The target was a Planctomycete-type cytochrome c domain-containing protein from an unclassified gammaproteobacterium, and the binder was a nanobody.

Target sequence: MRHRRSIFGSLILSATVLVLSACDKAPPEPQVSFSKDVQPILARHCLECHAGGEGTKASGLKLTNYDEVMQGTKFGPVIKPGDSLSSTLMILVEGRANSAINMPHGDRPPLSAEEIKTLRLWIEQGAKNN

Starting nanobody sequence: QVQLQESGGGLVQPGGSLRLSCTASESISSLDSVGWYRQISGKERELVARITVADGRTDYSDSVKGRFTITRDNTKNTVYLQMNSLKRGDTAVYYCNALRFRRGLFDSIWGQGTQVTVSS

Co-folded model of the target and the binder:
Amino acid sequence: MRHRRSIFGSLILSATVLVLSACDKAPPEPQVSFSKDVQPILARHCLECHAGGEGTKASGLKLTNYDEVMQGTKFGPVIKPGDSLSSTLMILVEGRANSAINMPHGDRPPLSAEEIKTLRLWIEQGAKNN
Amino acid sequence: QVQLQESGGGLVQPGGSLRLSCTASESISSLDSVGWYRQISGKERELVARITVADGRTDYSDSVKGRFTITRDNTKNTVYLQMNSLKRGDTAVYYCNALRFRRGLFDSIWGQGTQVTVSS
Repeated sequence: MRHRRSIFGSLILSATVLVLSACDKAPPEPQVSFSKDVQPILARHCLECHAGGEGTKASGLKLTNYDEVMQGTKFGPVIKPGDSLSSTLMILVEGRANSAINMPHGDRPPLSAEEIKTLRLWIEQGAKNN
Repeated sequence: QVQLQESGGGLVQPGGSLRLSCTASESISSLDSVGWYRQISGKERELVARITVADGRTDYSDSVKGRFTITRDNTKNTVYLQMNSLKRGDTAVYYCNALRFRRGLFDSIWGQGTQVTVSS
């Protein structure tokens, strides 16, 4: 299949690989910028509730700037740099928890697959203030 | 801390079946989610199948729908992945994952993985 043949035939030795493998590396993903790529996603989907609104009142979480994002909730961080699958932010926006607590809450539209990928890559790349 | 033990991986021919098991060191009922992810060589981990414990909701990736079934047995603290009609593209390391809500955040727990190889 195209997907499997591309992996074996195209794994790039000339660039940094973010995907772990035993022998071959996937092509490097573009570097994701917090200020240019991530912050606009947070602004579109999250700041109605997480810039001092009801979500902030419930959890203490503000997502307005890098320092607040990395500080997380009153209970601790929502980002684990390098590990998107274990980051609470990703667990919730990917719908991995129960429906009552997944984010965005209520009738708000979910993040797009491309927006999810952008957040995932940023976290996998170390969740940098870039 | 919850520990997860996977078993059931191995070598199988295309069209064959395997059943993976993931046994938790604590009750499945105390977890928020238990499921299976896989890592195909050269790719990031991806969802295979998941149970959301409180809702009873199951979620499957499109690539496995109709072929794989996730079930749980609370008396054995075990979640199963029945994998039928296996294809060469299903070759991967399969990881059990559990989520536990603690102190307002999720703990994400991973097993060590079990290899599934689909080859003739």

The site comprised helical target residues, including L85, S86, T88, I91 and L92, flanked by loops carrying F75 and G76 on one hand and G95 through N102 on the other. Residues were numbered sequentially along each chain, without an antibody numbering scheme. All structures and changes in binding were computational predictions, and none was checked by experiment.

In the starting design, which served as the first lead, the nanobody's CDR3 lay against the helical residues and reached both loops. Its CDR2 faced target G95 through N98. Framework residues Y37, R45 and W110 gathered around target L85, and framework E44 formed a salt bridge with target R120.

As a result of T52D+L105G, predicted affinity fell sharply. In CDR2, T52 had rested against target N98, while L105 in CDR3 had covered target F75, G76 and T88. The mutant could not be placed reliably on the target. Glycine removed a hydrophobic side chain and aspartate introduced a charge, and either could have been responsible.

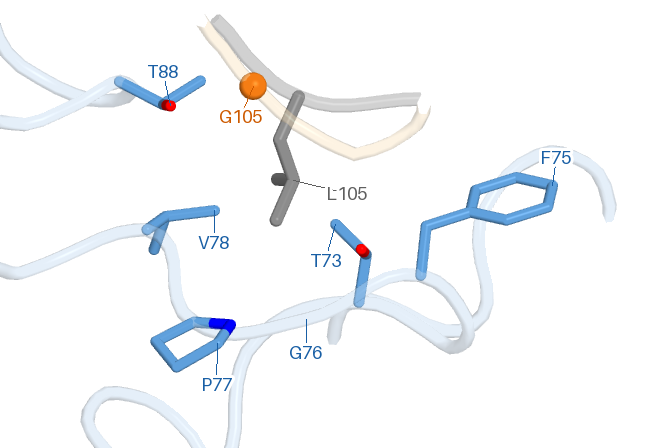
L105G near target F75, G76 and T88, with the old side chain in gray, the new residue in orange and target residues in blue. Each close-up shows one of several predicted models, with close polar atoms joined by dashes; the text counts only contacts that most of the models share.

The R103L+F106Q mutant was predicted to bind far less strongly, and its position on the target was uncertain. Both mutations lay in CDR3. R103 had only grazed target F75, whereas F106 had nestled among target I91, L92, A97 and I101 and made a backbone hydrogen bond to T88. A polar glutamine seemed a poor match for that hydrophobic patch, although its effect could not be separated from that of R103L.

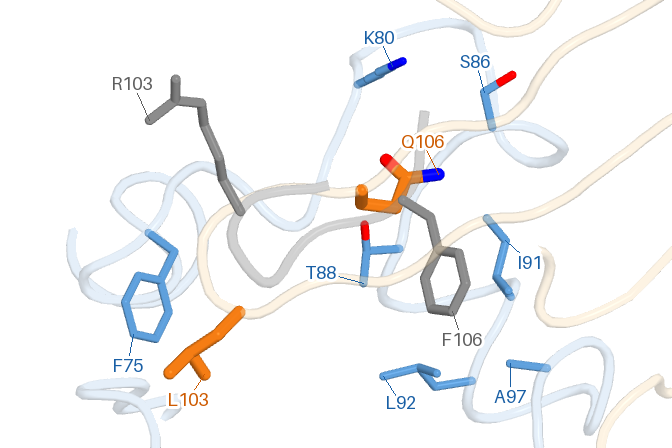
R103L+F106Q near target F75, T88, I91, L92 and A97.

In the L99I mutant, the nanobody's modelled hold on the target was weaker. L99 of CDR3 had leaned on target I91 and R96, and no dependable arrangement emerged with isoleucine. The two side chains are equal in size and similarly hydrophobic, so the difference may have come from isoleucine branching closer to the backbone.

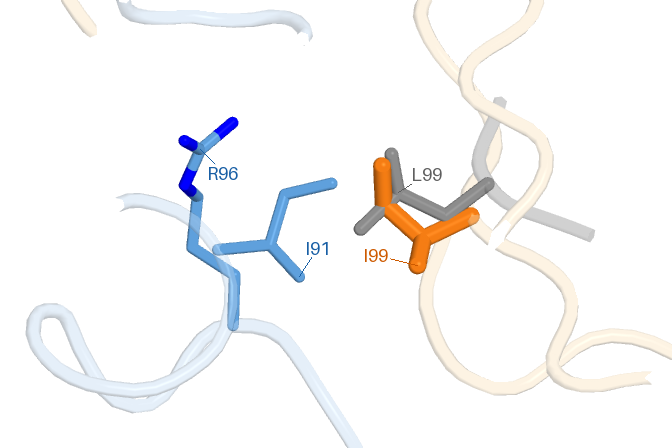
L99I beside target I91 and R96.

With L105H, predicted affinity decreased, and the model no longer settled on a clear binding geometry. The flat, more polar imidazole was presumably less suited than leucine to the surface formed by target F75, G76 and T88. Unlike the earlier double mutant, this one showed that position 105 was sensitive by itself.

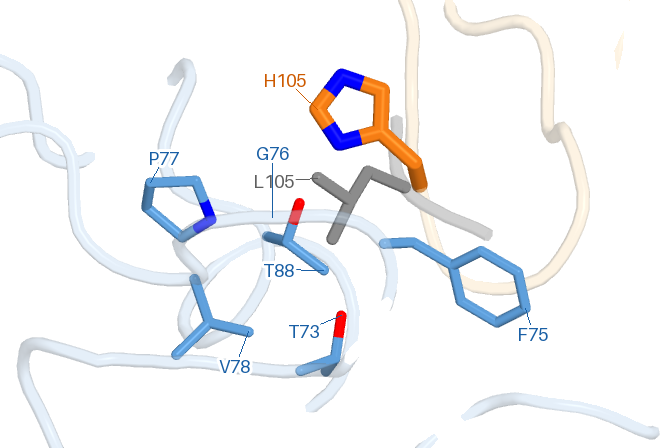
L105H beside target F75, G76 and T88.

The L99F mutant was expected to bind less strongly, and it too lacked a trustworthy placement. Phenylalanine kept the position hydrophobic but presented a larger, rigid ring to target I91 and R96. Taken with L99I, this suggested that shape mattered here as well as hydrophobicity.

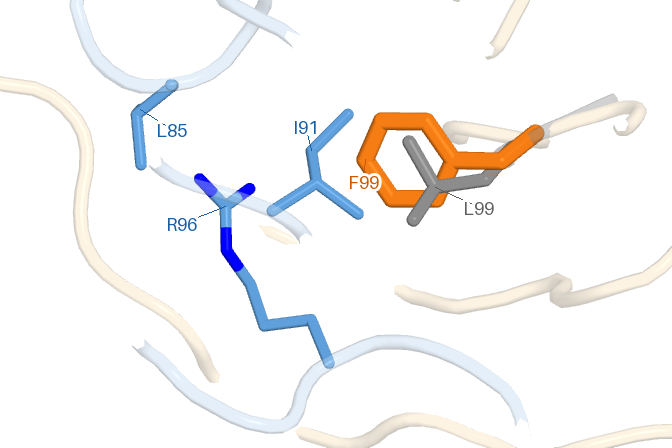
L99F near target L85, I91 and R96.

In the D55Q mutant, the computed hold was weaker. D55 of CDR2 had made only glancing contact with target N98 and S99, yet the longer, neutral glutamine left the complex poorly defined. So light a contact did not explain the loss.

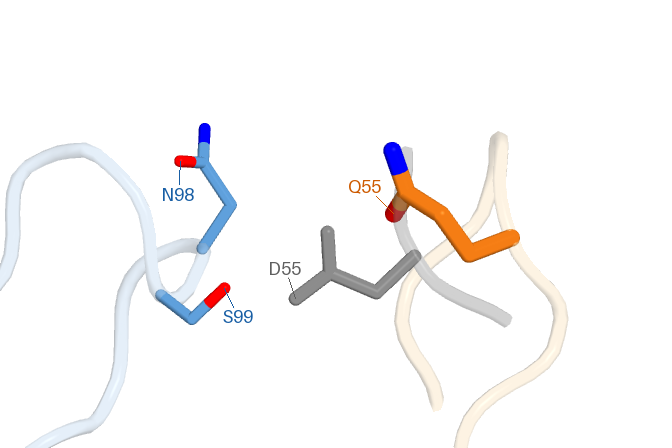
D55Q, laid onto the earlier design's pose, beside target N98 and S99.

After F106M, predicted affinity held about steady. Methionine preserved the backbone hydrogen bond to target T88 and lay against T88 and I91, but gave up the ring's contacts with L92, A97 and I101. Elsewhere, nanobody D32 gained a hydrogen bond to target N98, and L105 lost touch with T88. A flexible hydrophobic side chain was evidently tolerable, but with no net gain, the starting design remained the current lead.

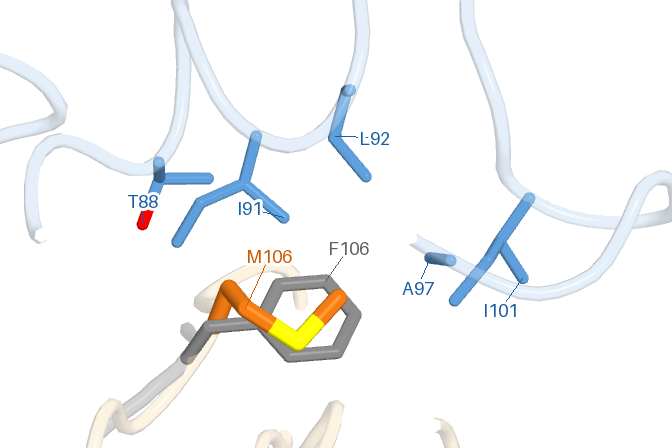
F106M among target T88, I91, L92, A97 and I101.

The R50Q mutant was predicted to bind more strongly. R50 of CDR2 had pressed against target R96, placing two positive charges close together. Glutamine kept the contact and added a hydrogen bond to the R96 backbone, while framework Y37 gained its own hydrogen bond to R96. Relief of charge repulsion and better polar pairing were plausible causes. This mutant became the current lead.

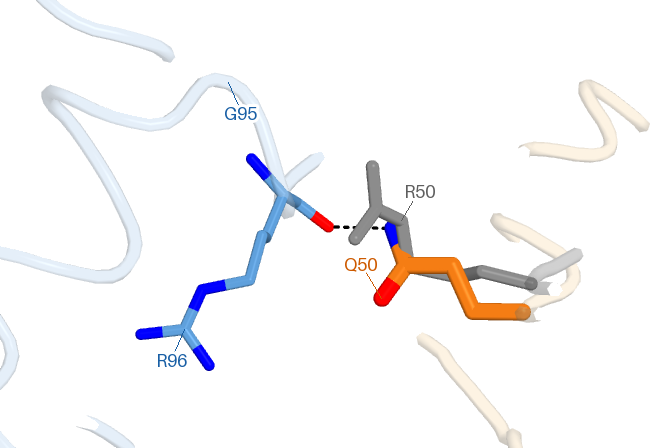
R50Q beside target G95 and R96.

In the S108A mutant, the modelled hold was stronger. S108 of CDR3 had both touched target S86 and hydrogen-bonded to it, and alanine retained only the close contact. Burying a hydroxyl costs its interactions with water, so the lost bond may have been worth little, although the contacts alone did not account for the gain. S108A joined R50Q in the current lead.

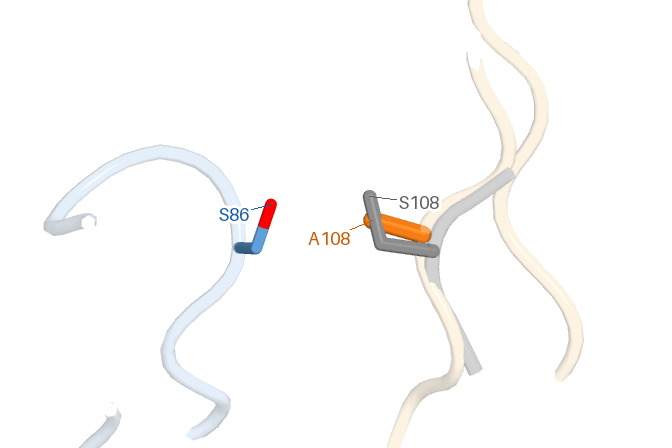
S108A beside target S86.

As a result of T52I+F101M, predicted affinity rose substantially. Both positions kept their partners: I52 in CDR2 met target N98, and M101 in CDR3 met target I101. Nearby, nanobody D55 now sat against target N98 and hydrogen-bonded to the backbone of S99, while Q50 lost its bond to the R96 backbone. The larger isoleucine may have reseated CDR2, or the flexible methionine may have fitted better than the ring, but neither mutation was tested alone. Both were carried into the current lead.

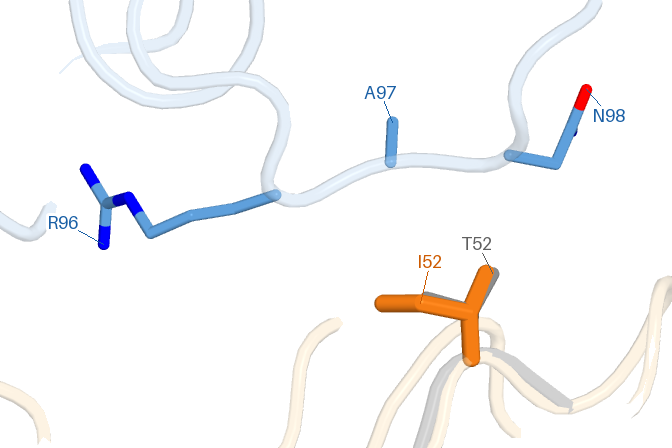
T52I near target R96, A97 and N98.

The T58L mutant was expected to bind about as strongly as the current lead. Neither threonine nor leucine at this CDR2 position made lasting contact with the target, so the added hydrophobic surface apparently had nothing to engage. The mutation was not kept.

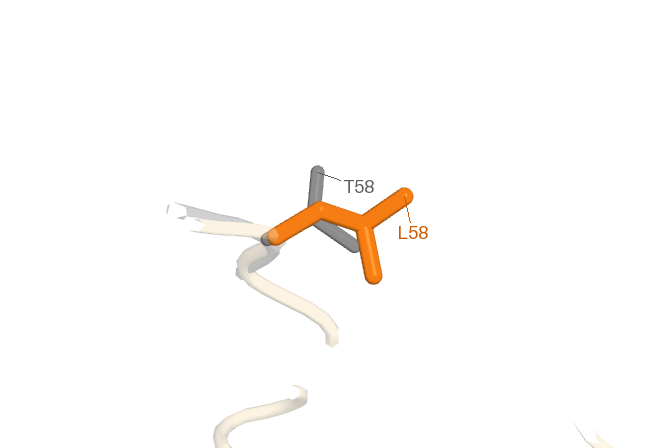
T58L, with no target residue close enough to be drawn.

In the V34M mutant, the computed hold was essentially unchanged. This CDR1 residue had no persistent target contact as valine, and the longer methionine found none either. The current lead retained valine.

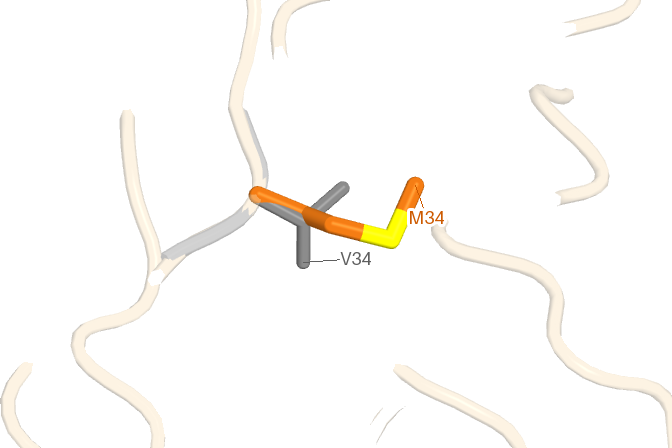
V34M, with no target residue within drawing range.

With L99Y, predicted affinity decreased. Leucine in the current lead touched target I91. Tyrosine maintained that contact and added hydrogen bonds to target R96 and the backbone of L85, while nanobody I52 reached target A97. The extra contacts did not translate into a better design. Since isoleucine and phenylalanine had also fared worse in the starting design, the simplest inference was that this space favored the shape of leucine.

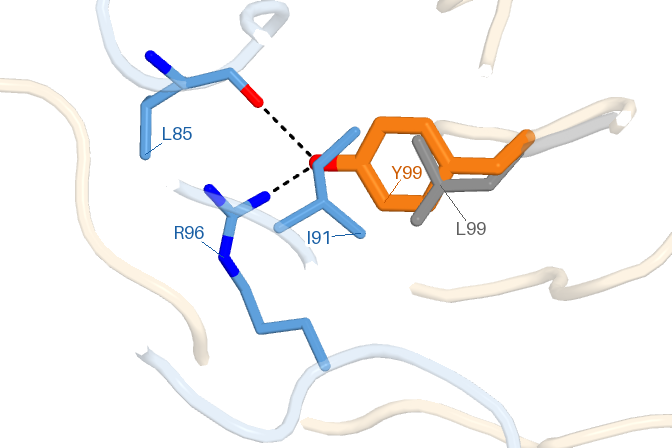
L99Y near target L85, I91 and R96.

The Q50F+R57F mutant was predicted to bind less strongly. F50 lay against target R96, where Q50 had by now only brushed G95 and R96. R57, also in CDR2, had hydrogen-bonded to the backbone of target G95 and A97, but F57 made no stable contact. Nanobody I52 shifted from target N98 to A97, and D55 lost both its N98 contact and its bond to the S99 backbone. Two rings unable to donate hydrogen bonds seemed ill suited to this polar loop, though their separate contributions were unknown.

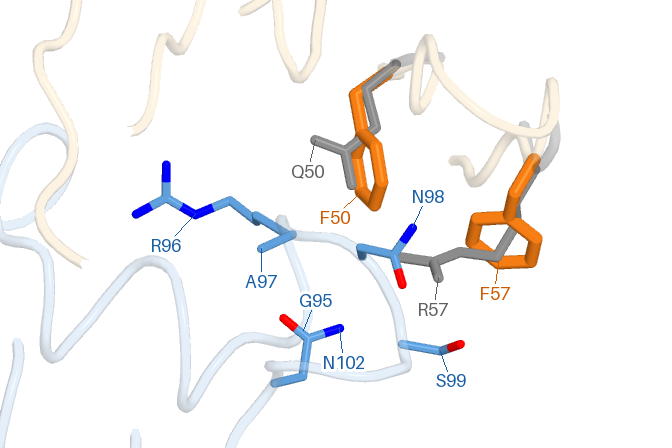
Q50F+R57F near target G95, R96, A97, N98 and S99.

In the S33G mutant, the modelled hold was about the same. S33 of CDR1 had just skimmed target R96. Glycine lost that marginal contact, while nanobody I52 gained one with R96. The serine appeared to contribute little, and the current lead was left as it was.

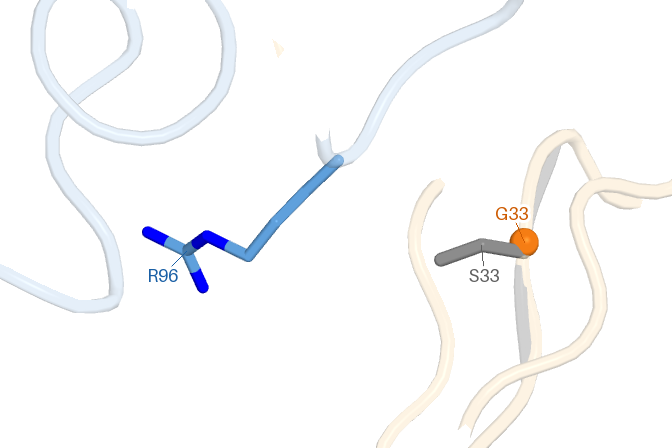
S33G near target R96.

As a result of Q50M, predicted affinity decreased. Methionine made fuller contact with target R96 than glutamine had, and nanobody I52 also came to touch R96, so lost contacts were not the explanation. Glutamine had now outperformed both arginine and methionine, which suggested that a polar but uncharged side chain best suited the surroundings of target R96.

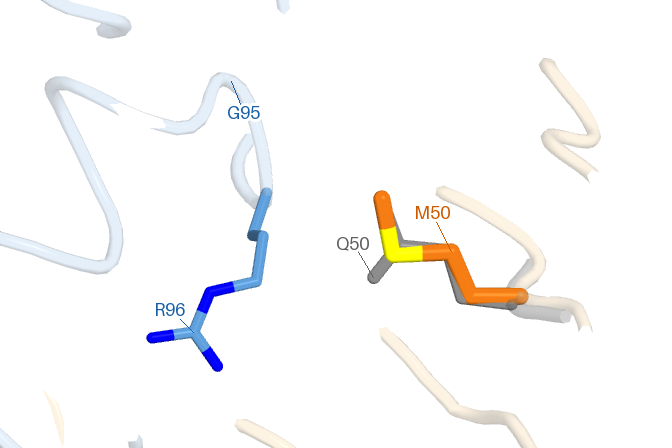
Q50M beside target G95 and R96.

The best design overall was therefore R50Q+T52I+F101M+S108A. It was predicted to bind far more strongly than the starting nanobody, and its interface was modelled with confidence.

Final nanobody sequence: QVQLQESGGGLVQPGGSLRLSCTASESISSLDSVGWYRQISGKERELVAQIIVADGRTDYSDSVKGRFTITRDNTKNTVYLQMNSLKRGDTAVYYCNALRMRRGLFDAIWGQGTQVTVSS

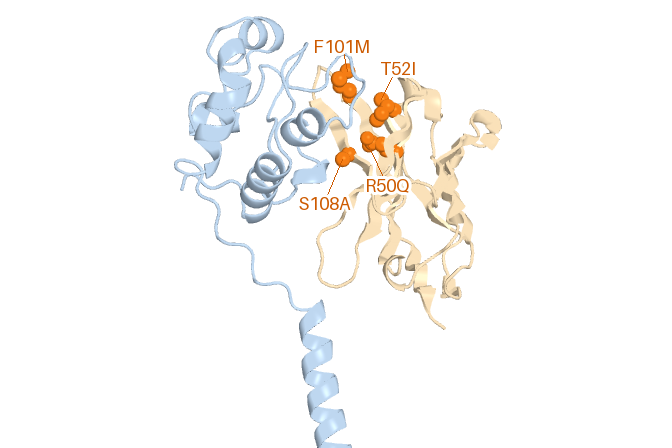
The final complex, with the target in pale blue, the nanobody in pale orange and the side chains that differ from the start as orange spheres.

Taken together, the predictions favored a hydrophobic CDR3 with well-matched shapes. They preferred leucine at nanobody position 99 against target I91, and leucine at 105 against target F75, G76 and T88. At 106, phenylalanine covered target I91, L92, A97 and I101, with methionine a comparable alternative, and at 108 a small alanine suited target S86. Framework Y37, R45 and W110 enclosed target L85, with Y37 also hydrogen-bonding to target R96 and W110 to S86, though these three were never varied.

Along the target loop from G95 to S99, the predictions favored mostly polar partners: neutral glutamine at nanobody position 50, aspartate at 55 for target N98 and S99, and arginine at 57 for the backbone of target G95 and A97. I52 against target N98 and M101 against target I101 were supported only as a pair. The choices to avoid were arginine or methionine at 50, glutamine at 55, isoleucine or an aromatic ring at 99, and histidine at 105, along with the combinations T52D+L105G, R103L+F106Q and Q50F+R57F. The mutations tried at peripheral positions 33, 34 and 58 made little difference, and additional hydrogen bonds or contacts did not by themselves ensure stronger predicted binding.